Engineer: This site offers helices that mix greasy side chains with polar and charged ones, so a binder must cover the former without stranding the latter away from water. The target is a cAMP phosphodiesterase from an unclassified Synechococcus, possibly a single domain of it.

Target sequence: MRKYFFSVALLANSLLFGSAPVLAQSAAGGTKPATANDINTYMTISIVTFCEARGQGISFDKSIPVALAGQASAVFQKHGGVVPGSSQPLTEEQFFKTSPFMLVGGAMKVCKDQVPADQQKKFEKAAAELKARSKK

Starting nanobody: EVQLVESGGGLVQTGDSLRLSCAASGSTSGIVLSAWFRQAPGKQRELVARVTILDKTYYADFAKVRFTISRDTAKQTVYLQMSSLRPEDTAVYYCAVSNVYLDYWGQGTQVTVSS

Modelled complex:
């Protein structure tokens, strides 16, 4: 999706001129917005889980959702989908569309040999295109 | 935001050992990769060693026998133990860490090895 910037921009976050004061965090009565530390922790857990699943022989395409399931639970149940750099809560569709890219990026750093060669090339191409686009 | 402070550099003689330290502070959760790089005068910065949060290591060829990278997670510190130092190891040594999103660099510590 061309809105990978939305989730990746979660990290770069730029565009959302925040006039939005509290970024919806006040609306969630029973949930608290995720901090950057929360998201970093969840993604680190997902990366380690992916690496272990691959080492146990689980296929790449099954290892991705397995690794993200716990992170999704925390993001939505604990945080109401409210993450840093987003003006509105994420939907589950947005989360599962964009988080695999970040997960594979972390896996390329932590357990590159557990990422199939075609998936490594796919990631590198997508990352290069994203970097080229951000120079504008 | 992560801040990195290198220490342990200095002037030593050929054959000596040094241990470099890199202390990380700030938002250190999510660091998945730590590394040491070096840059000698007139040369490009080059990887020396790296270690992942799974304790998997990689060493440049020149470092495989003489250098050891390690982590102390309780202190948020990464070490480079250097042994059998040679004049060609003279360089500024930089610590770097990465989370999934960003890379962070220290300011560097000078290592000078005299003959």
């Amino acid at each position: 999706m061309r809105k990978y910037f939305f989730s990746v921009a979660l990290l770069a976050n730029s565009l959302l001129f925040g006039s939005a004061p509290v970024l919806a965090q006040s609306a969630a009565g029973g949930t608290k917005p995720a901090t950057a530390n929360d998201i970093n922790t969840y993604m680190t857990i997902s990366i380690v889980t992916f690496c272990e699943a691959r080492g146990q022989g689980i296929s790449f395409d099954k290892s991705i959702p397995v690794a993200l399931a716990g992170q999704a639970s925390a993001v939505f149940q604990k945080h109401g989908g409210v993450v840093p750099g987003s003006s509105q809560p994420l939907t589950e569709e947005q989360f599962f569309k964009t988080s695999p890219f970040m997960l594979v990026g972390g896996a390329m750093k932590v357990c590159k040999d557990q990422v199939p060669a075609d998936q490594q090339k796919k990631f590198e191409k997508a990352a290069a295109e994203l970097k080229a686009r951000s120079k504008k | 935001e992560v801040q990195l402070v290198e220490s342990g550099g200095g002037l030593v003689q050929t054959g000596d050992s040094l241990r470099l330290s890199c202390a990380a502070s700030g938002s250190t959760s999510g660091i998945v990769l730590s590394a040491w790089f070096r840059q000698a005068p007139g040369k490009q910065r080059e990887l020396v060693a790296r270690v992942t949060i799974l304790d998997k290591t990689y060493y440049a060829d020149f470092a495989k026998v003489r250098f050891t990278i390690s982590r102390d997670t309780a202190k948020q510190t990464v070490y480079l133990q250097m042994s059998s130092l040679r004049p060609e190891d003279t360089a500024v040594y930089y610590c770097a860490v990465s989370n999934v999103y960003l890379d962070y660099w220290g300011q560097g510590t000078q290592v000078t090895v005299s003959s």

Analyst: Every structure and binding effect here comes from computation rather than measurement. Residues are numbered sequentially along each chain, not by an antibody scheme.

Engineer: What does G30L do in CDR1?

Analyst: It comes out ahead in the prediction and becomes the working design. Gly30 only grazes target Asn40 and Thr44, whereas Leu30 rests against Thr41 and Thr44 and makes a backbone hydrogen bond to Asn40. Binder Val100 also gains a backbone bond to that asparagine, while some contacts with target Asn37 and Lys109 go. Leucine probably fills space beside the threonine methyl groups.

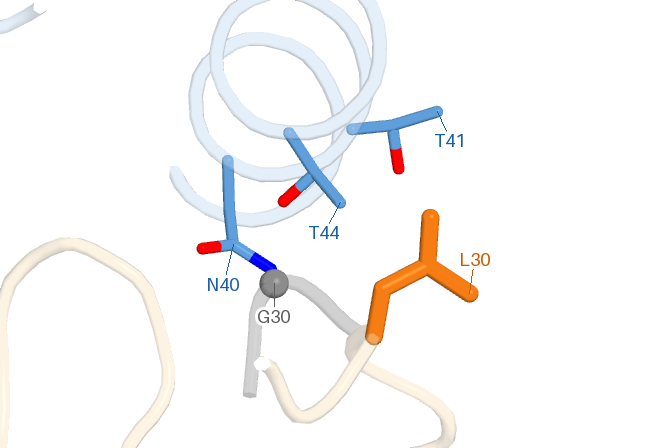
G30L beside target Asn40, Thr41 and Thr44, with the old side chain gray, the new one orange and target residues blue. Here and below, any dashes link polar atoms that lie close in one sampled model; the description keeps to bonds found in a majority of the models.

Engineer: And I53Q with K56F, in CDR2?

Analyst: The pair is predicted to destabilize the complex greatly. Beforehand, Ile53 lies against target Val110 and Lys56 skims it. The variant has no reliable placement, so neither mutation can be singled out.

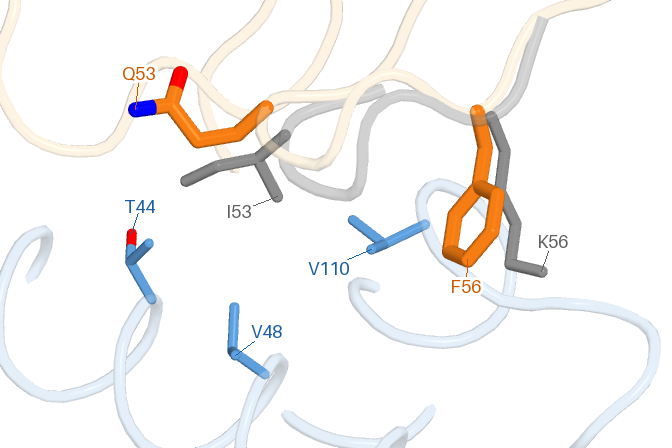
I53Q and K56F laid onto the earlier design's pose, near target Thr44, Val48 and Val110.

Engineer: How about L33N in CDR1 with V100D in CDR3?

Analyst: That step falls far behind in the prediction, with no dependable pose. Leu33 hardly meets target Lys109, but Val100 nestles among target Asn40, Met43, Thr44 and Ile47. Burying a charge there is plausibly costly, though L33N may contribute.

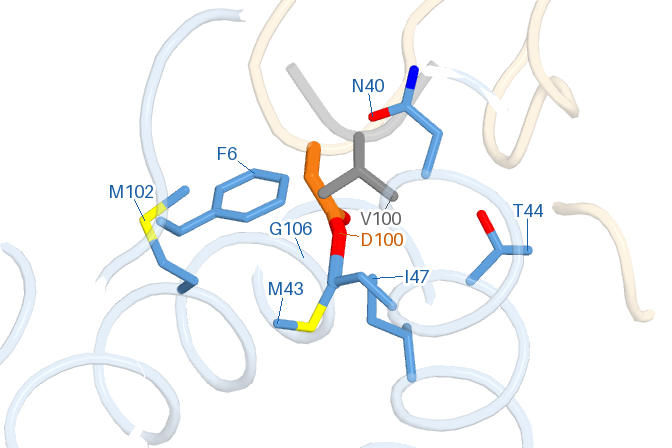
V100D among target residues including Asn40, Met43, Thr44, Ile47 and Met102.

Engineer: What about K56Y alone?

Analyst: It is predicted to be strongly destabilizing. Lysine's faint contact with target Val110 gives way to a ring against target Cys111, and binder Leu30 loses its backbone bond to target Asn40. Accommodating the ring may disturb CDR1's seating.

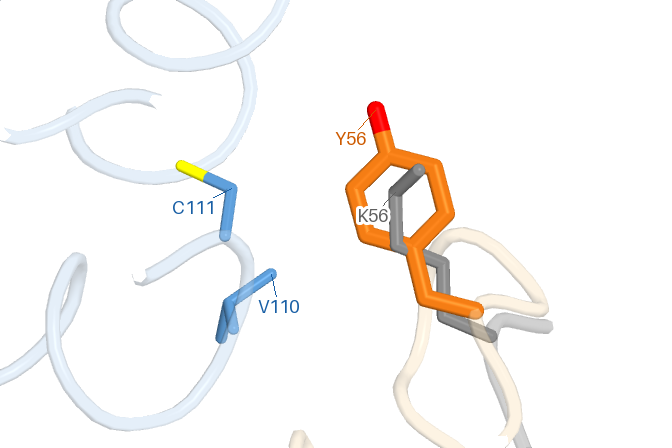
K56Y with target Val110 and Cys111.

Engineer: How does L30H fare?

Analyst: It comes out behind in the prediction. Histidine hydrogen-bonds to target Asn37 and Thr41, and CDR3 regains contacts with target Lys109. However, binder positions 30, 32 and 100 all stop packing against target Thr44, and both backbone bonds to Asn40 go. The new polar contacts apparently cannot repay that.

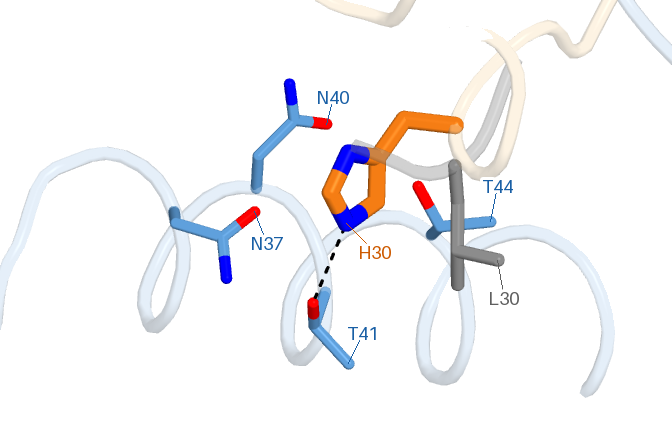
L30H with target Asn37, Asn40, Thr41 and Thr44.

Engineer: And L30A?

Analyst: The prediction puts it far behind. Alanine touches target Asn40 and makes a backbone bond to Thr44, but leucine's packing on the threonines is gone, as are both backbone bonds to Asn40. A methyl group seems too small for this space.

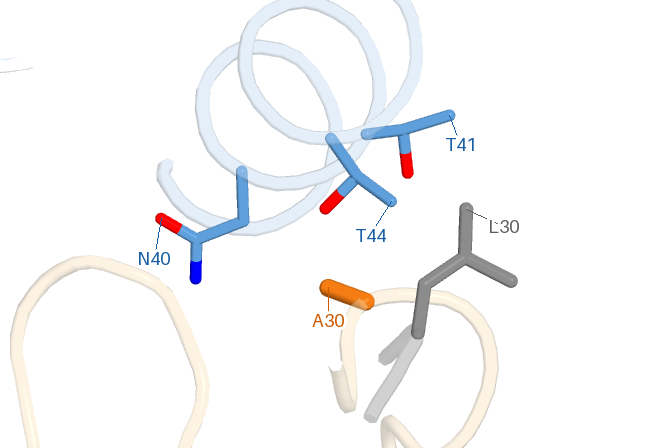
L30A with target Asn40, Thr41 and Thr44.

Engineer: What happens with Y101R in CDR3?

Analyst: A large destabilization is predicted. Tyr101 lies across target Ile39, Asn40 and Met102, while arginine finds no lasting contact. Binder Asp103 gains a salt bridge to target Lys109, but that appears to be poor compensation for uncovering a largely nonpolar patch.

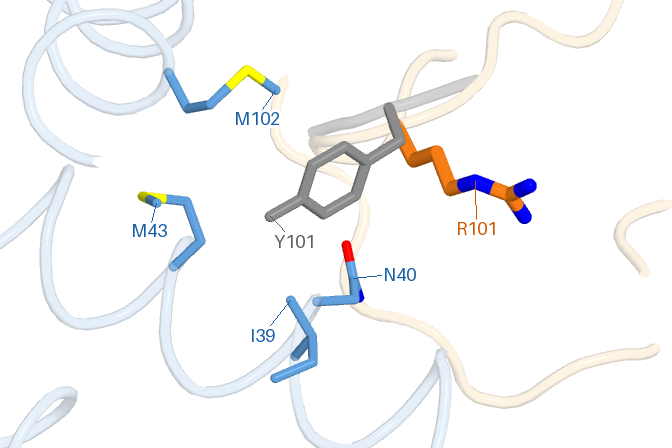
Y101R with target Ile39, Asn40, Met43 and Met102.

Engineer: And T52Q in CDR2?

Analyst: It lands far behind in the prediction. Thr52 sits against target Val110, whereas glutamine only brushes Val110 and Cys111, and the binder shifts. Salt bridges form to target Glu52 and Lys109, yet binder Ile53 leaves target Val110, binder Leu54 leaves target Cys51, and Leu30 loses its backbone bond. The longer side chain may push CDR2 off its hydrophobic seat.

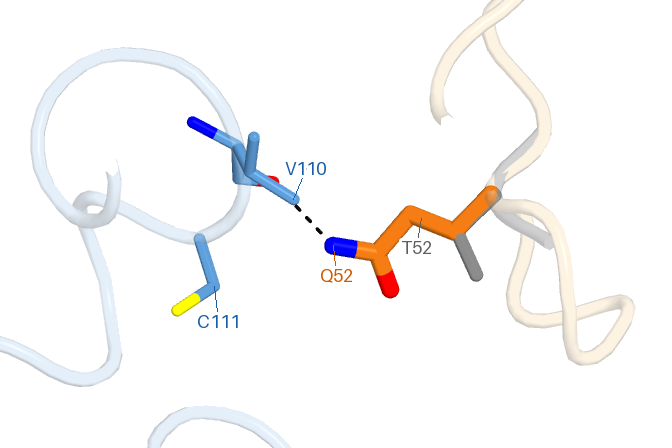
T52Q near target Val110 and Cys111, with the old binder laid onto the new pose.

Engineer: What does L30F give?

Analyst: It is predicted to destabilize the complex. Phenylalanine covers target Thr41 and Thr44 as leucine does, and binder Asn99 gains a backbone bond to target Lys109, but position 30 loses its bond to Asn40. Shape seems to matter here as well as greasiness.

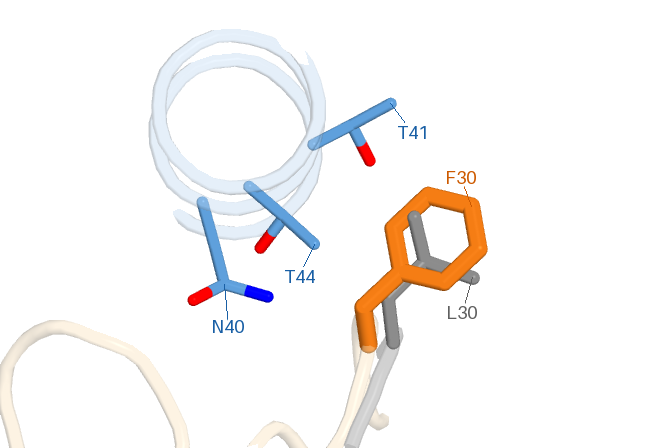
L30F with target Asn40, Thr41 and Thr44.

Engineer: How about V32I in CDR1 together with Y101F?

Analyst: This step is predicted to stabilize the complex, and both mutations join Leu30 in the working design. Ile32 keeps valine's contacts with target Thr44 and Val110. Phe101 keeps tyrosine's partners and adds target Ala36. Binder Leu33 now packs against target Lys109 and Asp103 forms a salt bridge to it, although Val100 leaves target Thr44 and Ile47. Both mutations add nonpolar character, which may suit these surfaces, but their shares cannot be separated.

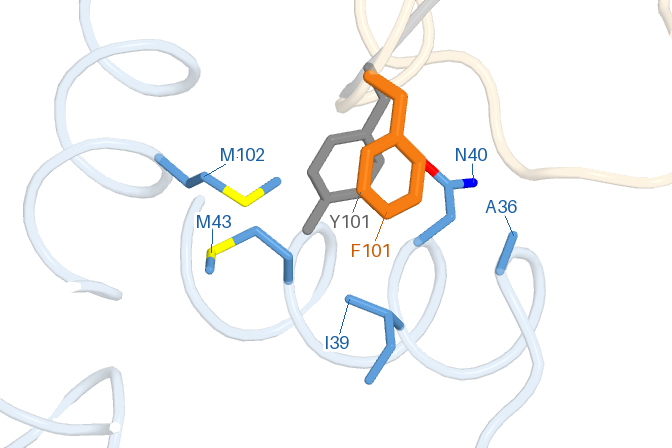
Y101F with target Ala36, Ile39, Asn40, Met43 and Met102.

Engineer: And L33V?

Analyst: The prediction is essentially level, so Leu33 stays. Either side chain leans on target Lys109, suggesting that the shorter one suffices.

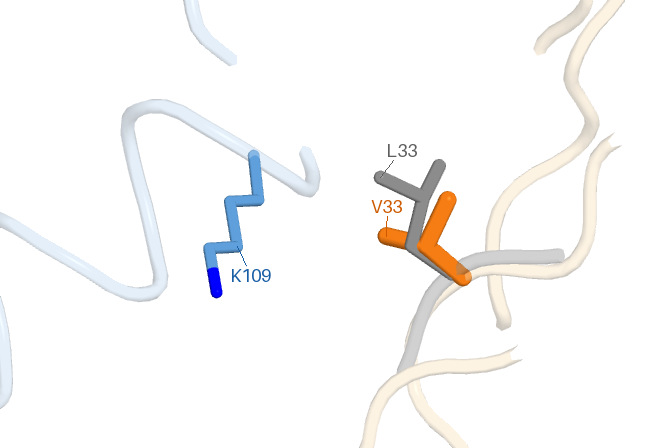
L33V with target Lys109.

Engineer: What about S98G in CDR3?

Analyst: It comes out far behind in the prediction. Ser98 scarcely reaches target Lys109, yet the variant cannot be placed with confidence. Contacts do not explain this; glycine might make the loop too flexible.

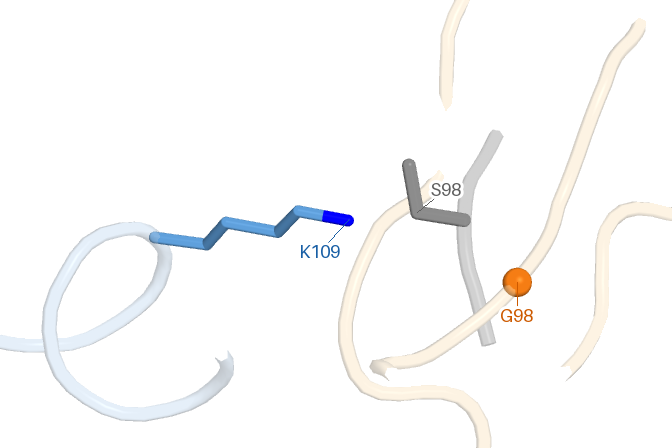
S98G with target Lys109.

Engineer: And I32M with Y58D in CDR2?

Analyst: Predicted stability is about unchanged, and neither is kept. Met32 retains target Val110 and trades Thr44 for Gly106, while Asp58 gives up tyrosine's marginal touch on Val110. Binder Ser29 gains a hydrogen bond to target Asn37 as Leu33 leaves target Lys109. These changes may be minor or may cancel.

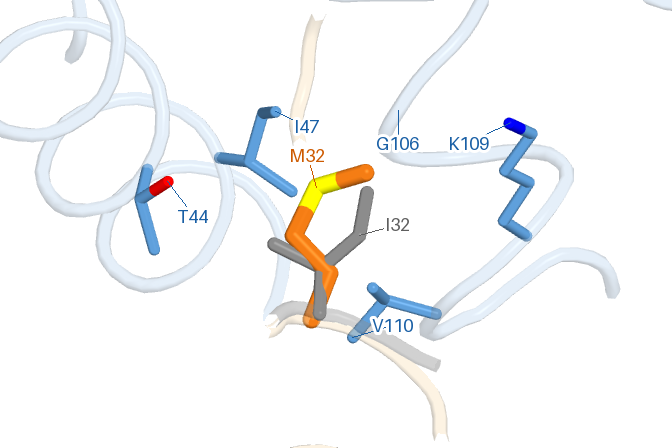
I32M with target Thr44, Ile47, Gly106, Lys109 and Val110.

Engineer: What do L30K and S98E do together?

Analyst: They are predicted to destabilize the complex severely. Lys30 hydrogen-bonds to target Asn37 but lacks leucine's Thr44 packing and backbone bond to Asn40. Glu98 turns serine's slight contact with target Lys109 into a salt bridge, while binder Asp103 loses its own, so one bridge merely replaces another. Binder Val100 and Phe101 also lose some packing. Either mutation could be responsible.

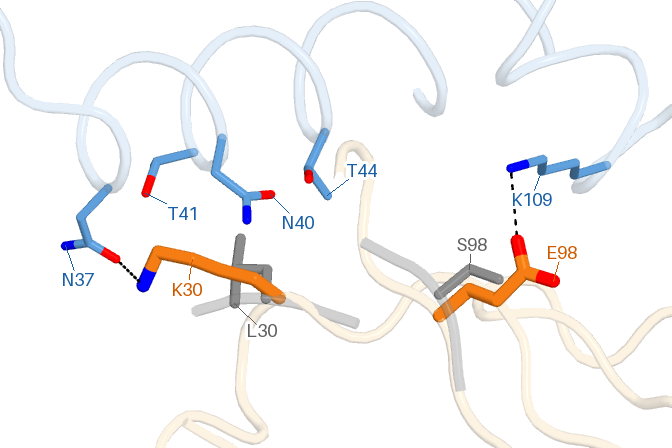
L30K and S98E with target Asn37, Asn40, Thr41, Thr44 and Lys109.

Engineer: How does T52N compare?

Analyst: It roughly ties in the prediction, and Thr52 remains. Asparagine preserves the packing on target Val110 and adds hydrogen bonds to the backbone of Lys109 and Val110. Those may only repay the cost of removing water from the amide.

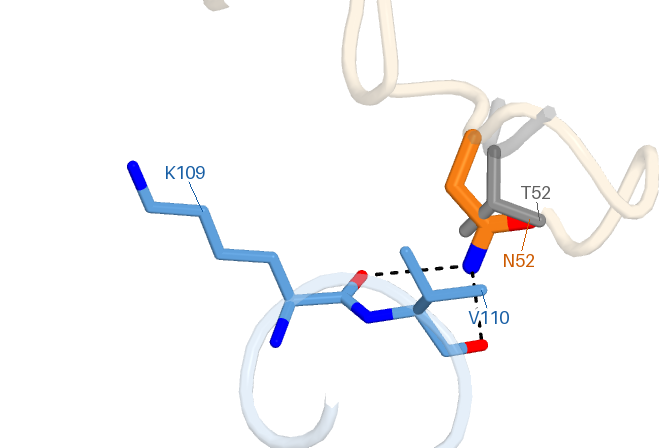
T52N with target Lys109 and Val110.

Engineer: And Y58F?

Analyst: No real change is predicted, so Tyr58 stays. Tyrosine just brushes target Val110 and phenylalanine has no persistent contact, consistent with a peripheral position.

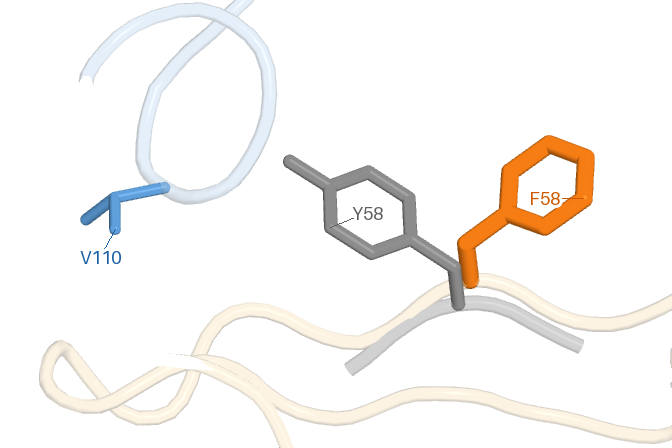
Y58F with target Val110.

Engineer: Which design is best overall?

Analyst: The one carrying G30L, V32I and Y101F. It comes out far ahead of the start in the prediction, with a confidently modelled interface.

Its sequence: EVQLVESGGGLVQTGDSLRLSCAASGSTSLIILSAWFRQAPGKQRELVARVTILDKTYYADFAKVRFTISRDTAKQTVYLQMSSLRPEDTAVYYCAVSNVFLDYWGQGTQVTVSS

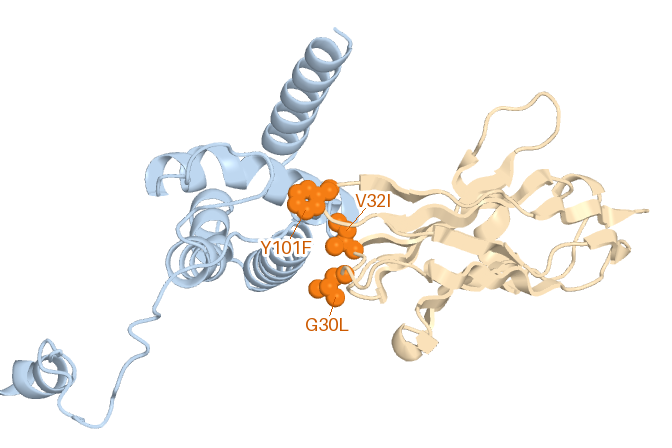
The whole final complex, with the target pale blue, the binder pale orange and side chains that differ from the start as orange spheres.

Engineer: So what does this target want from a binder?

Analyst: The predictions favor well-fitted nonpolar side chains. In CDR1, that means leucine at 30 over target Thr41 and Thr44, and a hydrophobic residue at 32 against target Val110. In CDR3, they favor Val100 by target Met43 and Met102, and an aromatic ring at 101 by target Ile39. Binder positions 30 and 100 also make backbone bonds to target Asn40. In CDR2, Ile53, Leu54 and a compact threonine or asparagine at 52 gather around target Val110. Salt bridges join binder Lys56 to target Asp113 and binder Asp103 to target Lys109.

Binder position 58 appears tolerant, and 33 accepts valine. The predictions disfavor tiny or ring-bearing residues at 30, glutamine at 52, tyrosine at 56, glycine at 98, arginine at 101 and, less certainly, a charge at 30 or 100. They give no reward for extra polar contacts that come at the expense of this packing.